Q: An exposed phenylalanine sits on a strand of our target, a BON domain-containing protein from unclassified Planctomycetaceae. The binder is a nanobody, and both chains are numbered sequentially, without an antibody numbering scheme.

Target: MHQTTWPIERKVSSIPHRGTGPLFSSAEELAEQIKSKIKRVTQGRVRNLDVFLTGTHVVIEGFCSSFHPFQLAQHAAMEATDDLMVDNQIDVGLS

Starting nanobody: QVQLVESGGGLVQAGGSLRLSCTASGYTSGINLMAWYRQAPGKERELVAAIRRNGRTYYADSVKGRFTISRDNTKNTVSLQMDSLKPEDTAVYYCNAKVYEGDDGDSEKFWGQGTQVTVSS

Computed backbone of the complex, before any changes:
């Protein structure tokens, strides 16, 4: 019962240090964590996956061939953030 | 390989307007999303606006209604029209492009060197 539940993880695939570009922000770091979580739960079924934050929303972009990965991405993003709305713009089967 | 060059920054009084441009060169056919980010002194870099190849746009709430991102019909140029500028908009503005690289769904990000926008009161 006290065992860590989903999704208690430290940064999983982040580069230890990013020396390229301007300062890396906490919003960009969160977007990368959400992207990684989505990749895991959808098993890579969302192609051209991208995640970015607008301040109040988490925007998810990509495409997939069925609604299941779309819904998994939705839930993963909602679980990763308490204070942001999810704007799920994954294209399903139409692109 | 994509190279991004920003232009259009400068000094302007509050209430004024500026238009930023970002010209992409190199492998531009793979660019799907272009964006403007900004970073003010003492603050983290934040998204300002983004535009997809299909024309869909996204804006930060702090600039919605005042800024407009658009694509130039001469292609490979993305612009940010900034109206009703406030001192709080003072920042270095960076152009960003995301290139999708194939079936794995991963993308590569490219950044410009930035252009300074200063809004005086």
């Amino acid at each position: 019962m006290h065992q860590t539940t989903w999704p208690i993880e430290r940064k999983v695939s982040s580069i230890p240090h990013r020396g390229t570009g301007p300062l890396f922000s906490s919003a960009e770091e969160l977007a990368e964590q959400i992207k990684s979580k989505i990749k895991r739960v959808t098993q890579g079924r969302v192609r051209n996956l991208d995640v970015f934050l607008t301040g109040t929303h988490v925007v998810i972009e990509g495409f997939c061939s069925s609604f299941h990965p779309f819904q998994l991405a939705q839930h993963a993003a909602m679980e990763a953030t308490d204070d942001l709305m999810v704007d799920n713009q994954i294209d399903v089967g139409l692109s | 390989q994509v190279q991004l060059v920003e232009s259009g920054g400068g000094l302007v009084q509050a209430g004024g307007s500026l238009r930023l441009s970002c010209t992409a060169s190199g492998y531009t056919s793979g660019i799907n999303l272009m964006a403007w980010y900004r970073q003010a002194p003492g603050k983290e870099r934040e998204l300002v606006a983004a535009i997809r190849r299909n024309g869909r746009t996204y804006y930060a709430d702090s600039v919605k209604g005042r800024f407009t991102i658009s694509r130039d019909n001469t292609k490979n140029t993305v612009s940010l029209q900034m109206d009703s500028l406030k001192p709080e908009d003072t920042a270095v503005y960076y152009c960003n492009a995301k290139v999708y690289e194939g079936d794995d769904g991963d993308s590569e990000k490219f950044w410009g060197q930035g252009t300074q926008v200063t809004v005086s009161s």

How do they meet?

A: Every structure and outcome here is a model's prediction, with nothing measured at the bench. That phenylalanine, the target's F52, is surrounded by the nanobody's L33, L47, A50 and Y58. CDR3 lies along the target's N48 to D50 and reaches its helix at E32 and K39, while the framework meets target residues P22 to E28.

Q: The first candidate carries Y59K in CDR2 with G105D and S107Y in CDR3. Y59 grazes the target's T54, G105 forms a backbone hydrogen bond with its L49, and S107 brushes its K35. What happens?

A: The set is predicted to be tolerated, with no gain, so the starting design remains the incumbent. In a shifted pose, K59 still grazes T54, D105 trades the backbone bond for a salt bridge to target K39, and Y107 hydrogen-bonds to target E32 and K35. Gains and losses may cancel.

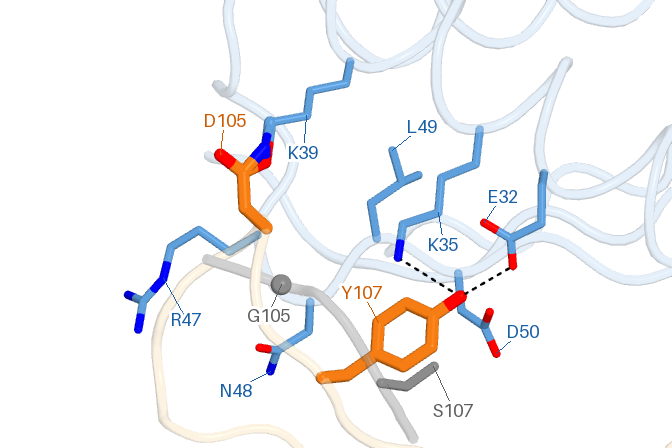
S107Y and G105D near target E32, K35, K39 and L49, with old side chains gray, new ones orange and target residues blue. Throughout, dashed lines are the polar contacts of just the one model drawn; the text goes by what most predictions agree on, which may be fewer bonds.

Q: What about Y59L, K98W and G105F? K98, in CDR3, forms a salt bridge with the target's D50, while Y59 and G105 meet its T54 and L49.

A: Predicted affinity falls sharply, and the nanobody has no reliable placement. Tryptophan cannot keep the salt bridge, and two new aromatics may crowd CDR3, but the blame cannot be divided.

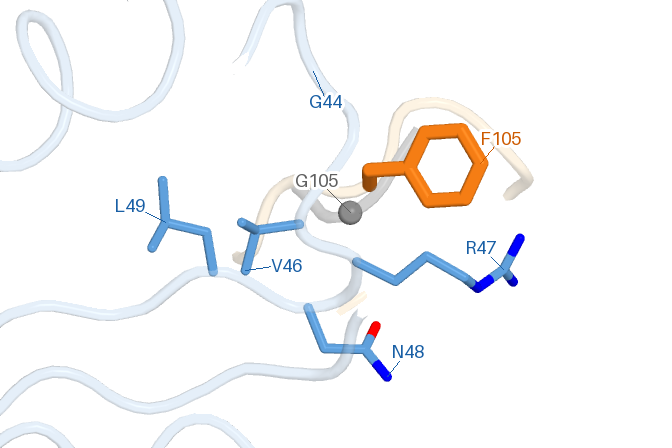
G105F beside target V46, R47, N48 and L49.

Q: Take R52E and R56L in CDR2, plus G105P. The nanobody's R52 pairs with target E61 and D91, R56 hydrogen-bonds to target Q89, and G105 has its backbone bond.

A: This scores far below the incumbent, without a trustworthy pose. Glutamate would face two acids, and proline has no backbone NH to donate, so either could contribute.

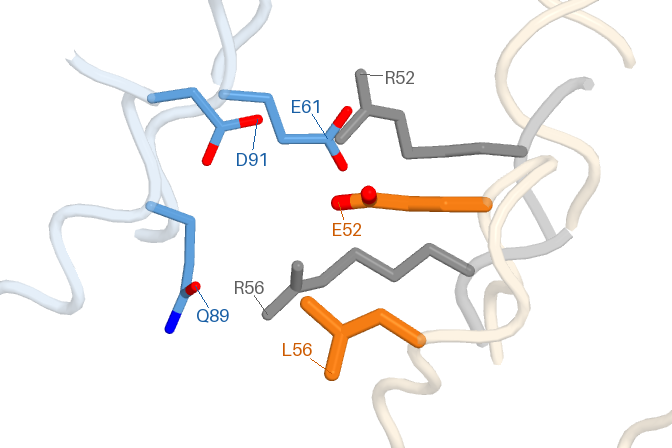
R52E and R56L with target E61, Q89 and D91.

Q: And K98N alone, at the lysine paired with target D50?

A: Predicted affinity holds about level, and the incumbent stays. The pose moves, and N98 rests against D50 without a salt bridge, suggesting that lysine's charge contributes little.

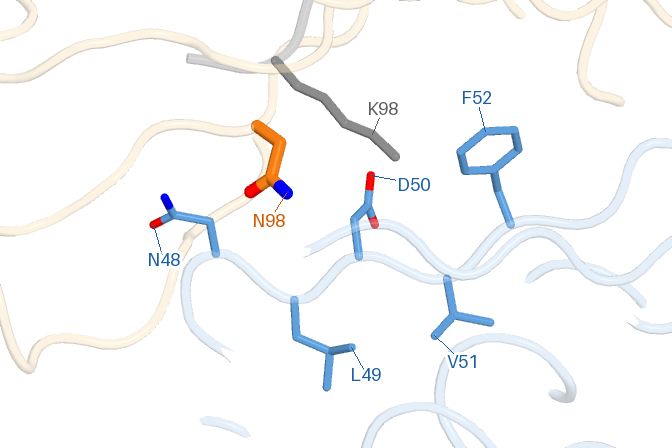
K98N near target D50, V51 and F52.

Q: How do R52G, Y58R and S107L fare? R52 pairs with the two acids and S107 brushes target K35. Y58, in CDR2, lies against target F52, V59, E61 and Q89, hydrogen-bonding to E61.

A: They are predicted to impair binding. In an altered pose, G52 has no stable partner and L107 only skims K35. R58 keeps F52 and V59 and forms a salt bridge with E61, and the nanobody's D61 gains a backbone bond to target T54. These apparently fail to offset the lost ring and the emptied position 52.

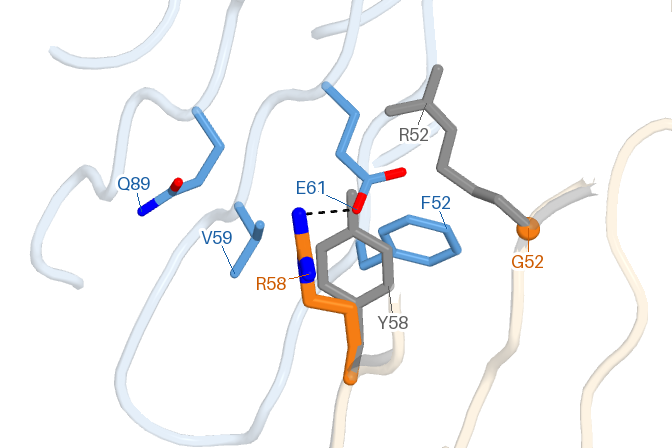
Y58R and R52G near target F52, V59, E61 and Q89, with the old binder overlaid on the new pose.

Q: Consider R56N, Y58K and D103M. R56 bonds to target Q89, Y58 covers the patch around target F52, and CDR3's D103 hardly reaches target R47.

A: The combination is predicted to be severely damaging, and no dependable pose emerges. Losing the tyrosine ring is a plausible cause, though it is not isolated.

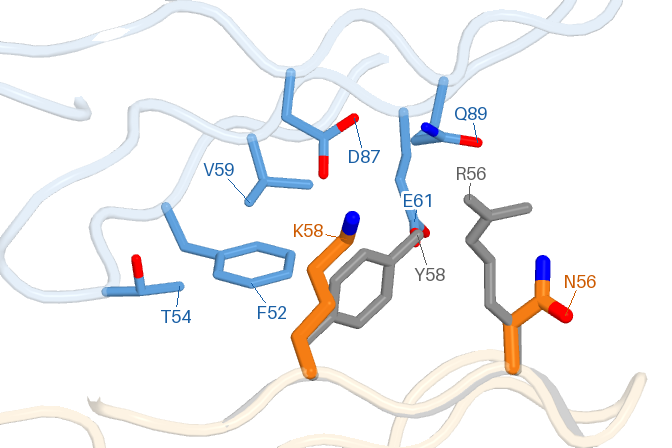
Y58K and R56N near target F52, V59, E61 and Q89, with the variant overlaid on the earlier pose.

Q: What does R56Y do by itself, where arginine leans on target Q89 and hydrogen-bonds to it?

A: It scores level with the incumbent and is not kept. The pose shifts and Y56 also hydrogen-bonds to Q89, so a neutral polar group seems able to serve.

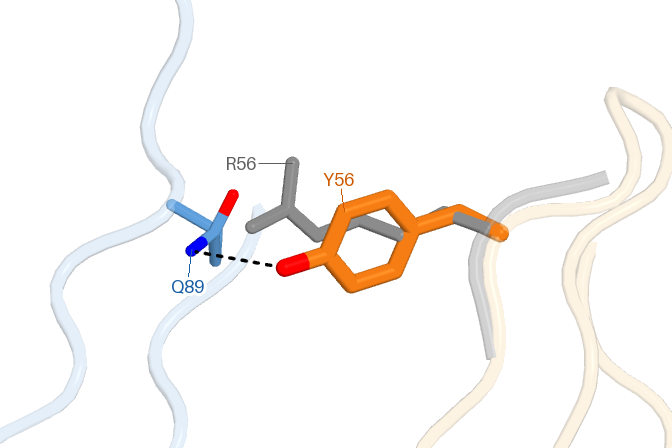
R56Y beside target Q89.

Q: And K98R, again at the salt bridge to target D50?

A: Predicted affinity rises, making this the incumbent. R98 keeps the bridge and also reaches target F52, while the nanobody's G105 gains a backbone bond to target N48. Since asparagine roughly matches lysine, the benefit probably comes from arginine's reach and broad, flat tip more than from charge alone.

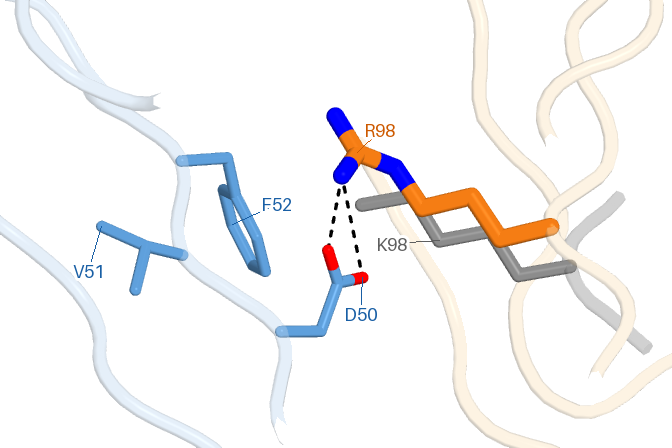
K98R with target D50, V51 and F52.

Q: Next come L33F in CDR1 and F110M in CDR3. L33 rests on target F52, and F110 has no lasting target contact.

A: The pair scores below the incumbent. F33 still meets F52 and M110 stays out of contact, but the pose moves and G105 loses its bond to target N48. The larger ring may crowd the site, or F110 may support CDR3.

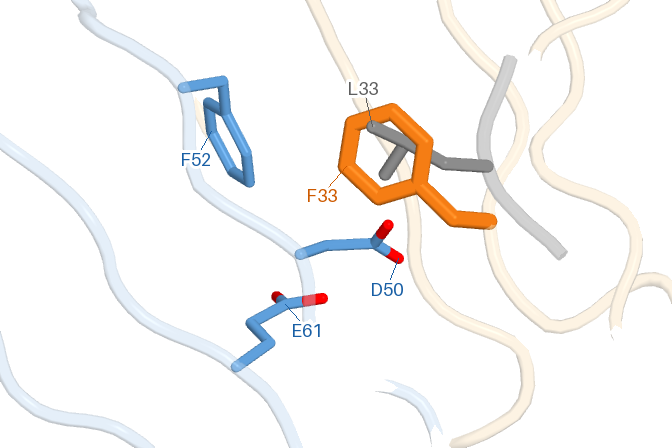
L33F near target D50, F52 and E61.

Q: What of E101Q, at a CDR3 residue with no regular partner on the target?

A: It is predicted to be tolerated, and the incumbent stands. Although the pose shifts, Q101 finds no partner either, so this charge seems to matter little.

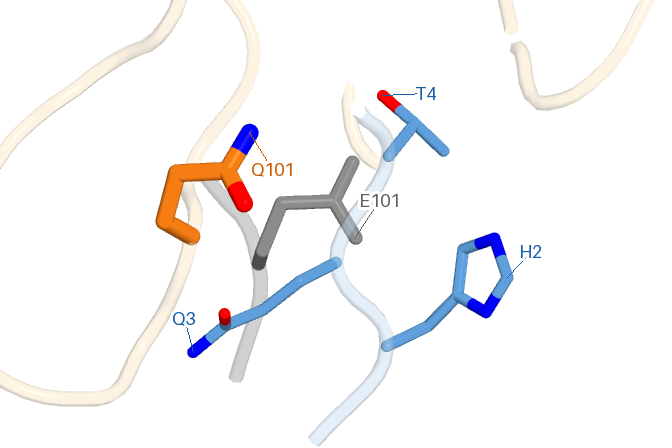
E101Q with target H2, Q3 and T4, the old binder overlaid on the new pose.

Q: Suppose R56M joins Y59Q. R56 hydrogen-bonds to target Q89, and Y59 grazes target T54.

A: Predicted affinity falls. M56 touches Q89 without the hydrogen bond, and Q59 still grazes T54. As the pose changes, the nanobody's R52 loses target D91 and G105 loses its bond to target N48. A need for polarity at 56 would fit the tolerated tyrosine, but Y59Q may share the blame.

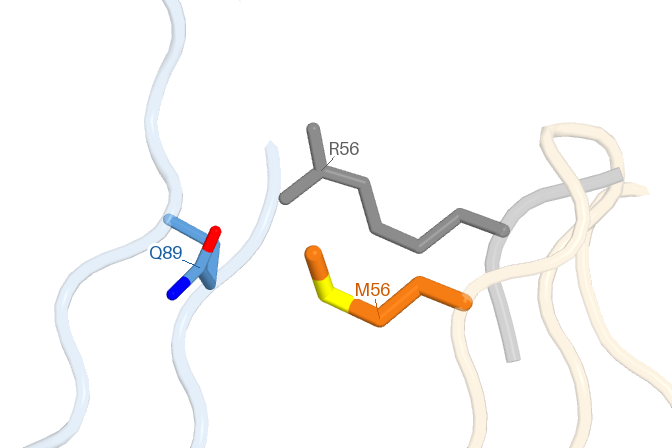
R56M beside target Q89.

Q: How about R52L with S107P? R52 has salt bridges to target E61 and D91, and S107 lightly touches target K35, L49 and D50.

A: Together they are predicted to improve binding, and both enter the incumbent. L52 lies against E61 with the bridges gone, and P107 settles on target N48 and D50. The nanobody's Y58 moves its hydrogen bond from E61 to target D87 and adds contact with target T54, while D103 replaces G105 in bonding to N48. Proline may stiffen the loop and leucine may spare the cost of stripping water from charges, but neither is tested alone.

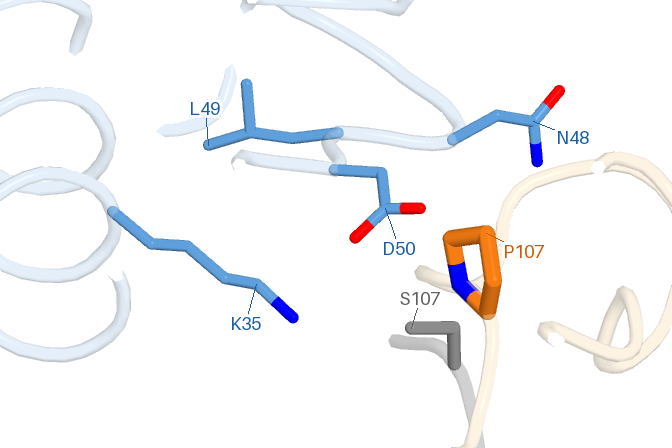
S107P near target K35, N48, L49 and D50.

Q: What follows from L33V, shortening the leucine on target F52?

A: Predicted affinity is essentially unchanged, so leucine stays. V33 still touches F52, and the nanobody's A50 and R98 gain contact with that ring. R98 also bonds to the backbone of target V51, but D103, D104 and W111 lose contacts, which looks like an even trade.

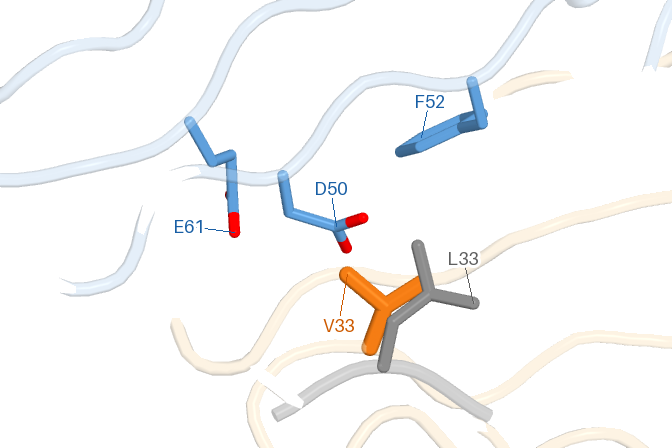
L33V with target D50, F52 and E61.

Q: Now A50S, Y58F and R98N. A50, in CDR2, skims target F52; Y58 covers target F52, T54 and V59 and bonds to its D87; R98 pairs with target D50.

A: This is predicted to be very damaging. S50 still skims F52, F58 keeps the packing but lacks the hydroxyl for D87, and N98 offers D50 only a hydrogen bond. The pose shifts, and the nanobody's D103 and D104 lose their hold on target N48 and R47. Weakening two polar anchors at once probably explains it.

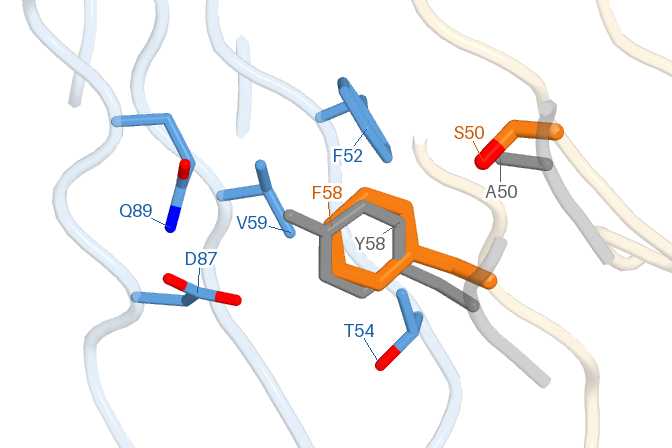
Y58F and A50S near target F52, T54, V59 and D87.

Q: And N32S in CDR1 with Y100R and D104G in CDR3? N32 grazes target D50 and E61, and Y100 rests on target N48. D104 has a salt bridge to target R47 and a backbone bond to N48.

A: The trio is predicted to be advantageous and becomes the incumbent. S32 only brushes E61, R100 stays on N48, and G104 keeps the backbone bond without the bridge. In the adjusted pose, the nanobody's A50 gains contact with target F52, while D103 loses its bond to N48 and D106 leaves target L49. Glycine may ease the turn, but the contacts do not clearly explain the gain.

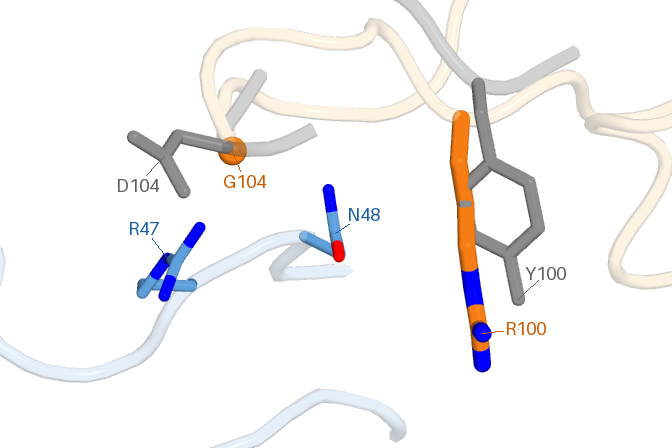
D104G and Y100R beside target R47 and N48.

Q: What about L52T, G105D and P107T? L52 lies on target F52 and E61, G105's backbone bonds to target N48, and P107 sits on target N48 and D50.

A: Predicted affinity falls steeply. T52 moves to target Q89, D105 bonds to the backbone of target L49, and T107 adds a hydrogen bond to D50. The nanobody's Y37 and R53 gain contacts in the shifted pose, but its E44 loses target S25 and S26. G105D appears earlier in a tolerated set, so losing leucine and proline is the likelier cause.

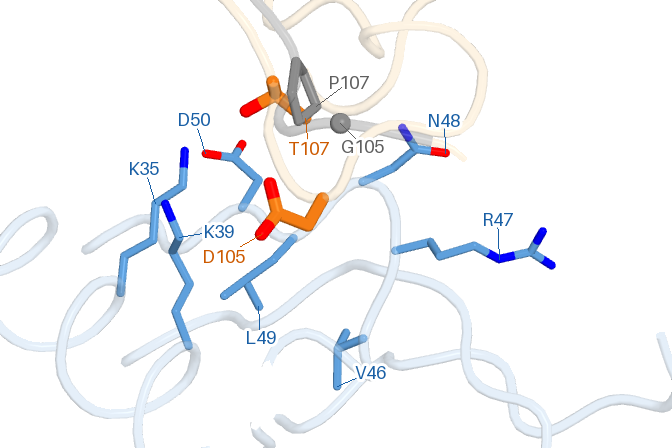
P107T and G105D near target K35, K39, N48, L49 and D50.

Q: How does Y58W do, where tyrosine covers target F52, T54 and V59 and hydrogen-bonds to its D87?

A: It is predicted to impair binding. W58 keeps those partners and the bond, and the nanobody's Q39 gains target P22, but L52 loses contact with target F52. The wider ring may displace its neighbour.

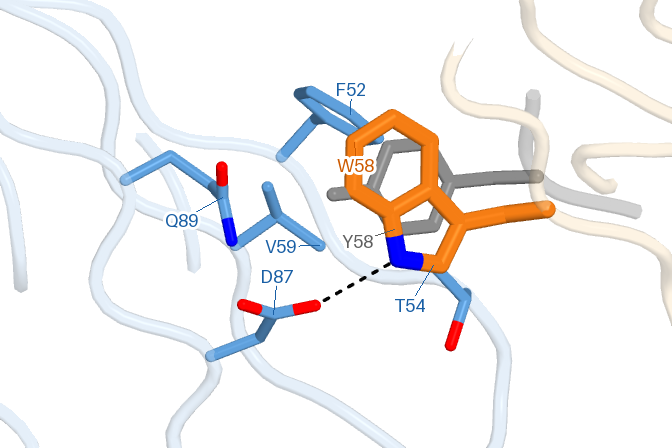
Y58W with target F52, T54, V59 and D87.

Q: And L33S, putting a small polar group where leucine meets target F52?

A: It scores on a par with the incumbent and is not adopted. S33 leaves F52 and barely reaches target D50 and E61. The nanobody's L52 gains target Q89 and D106 regains target L49, while E44 loses some packing on target S26. Leucine's contact at 33 appears dispensable.

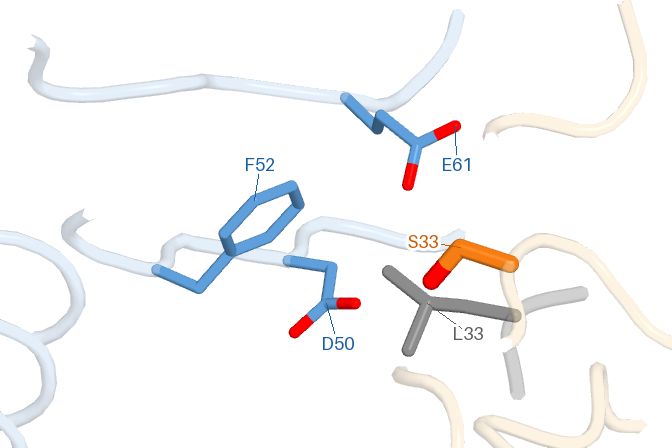
L33S near target D50, F52 and E61.

Q: Which design comes out best overall?

A: The one carrying N32S, R52L, K98R, Y100R, D104G and S107P. It scores far above the start, with a confidently predicted interface.

Final nanobody: QVQLVESGGGLVQAGGSLRLSCTASGYTSGISLMAWYRQAPGKERELVAAILRNGRTYYADSVKGRFTISRDNTKNTVSLQMDSLKPEDTAVYYCNARVREGDGGDPEKFWGQGTQVTVSS

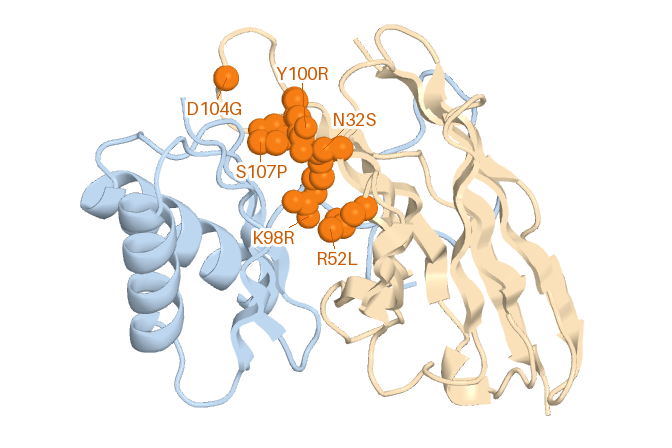
The whole final complex, target pale blue and binder pale orange, with side chains that differ from the start as orange spheres.

Q: What does this target want from a binder?

A: The predictions favor close-fitting cover for target F52, supplied by the nanobody's L47, A50, L52 and Y58. Tyrosine suits 58, combining a ring with a hydroxyl for target D87. Position 33 accepts smaller residues, and 56 appears to prefer a hydrogen-bonding side chain near target Q89.

In CDR3 they favor arginine at 98 against target D50. The best design also has R100, G104, G105 and P107 around target N48, although none of these is tested alone. At the edges, the nanobody's D106 pairs with target K35 and K39, K109 with target E32, R45 with target E28, and E44 bonds to target S26; these positions are never mutated.

The predictions argue against tryptophan at 58 and, less certainly, against removing its ring or hydroxyl, putting glycine, threonine or an acid at 52, or adding bulk at 33 and 105. They give little reason to chase salt bridges for their own sake, since two of the favored sets give them up.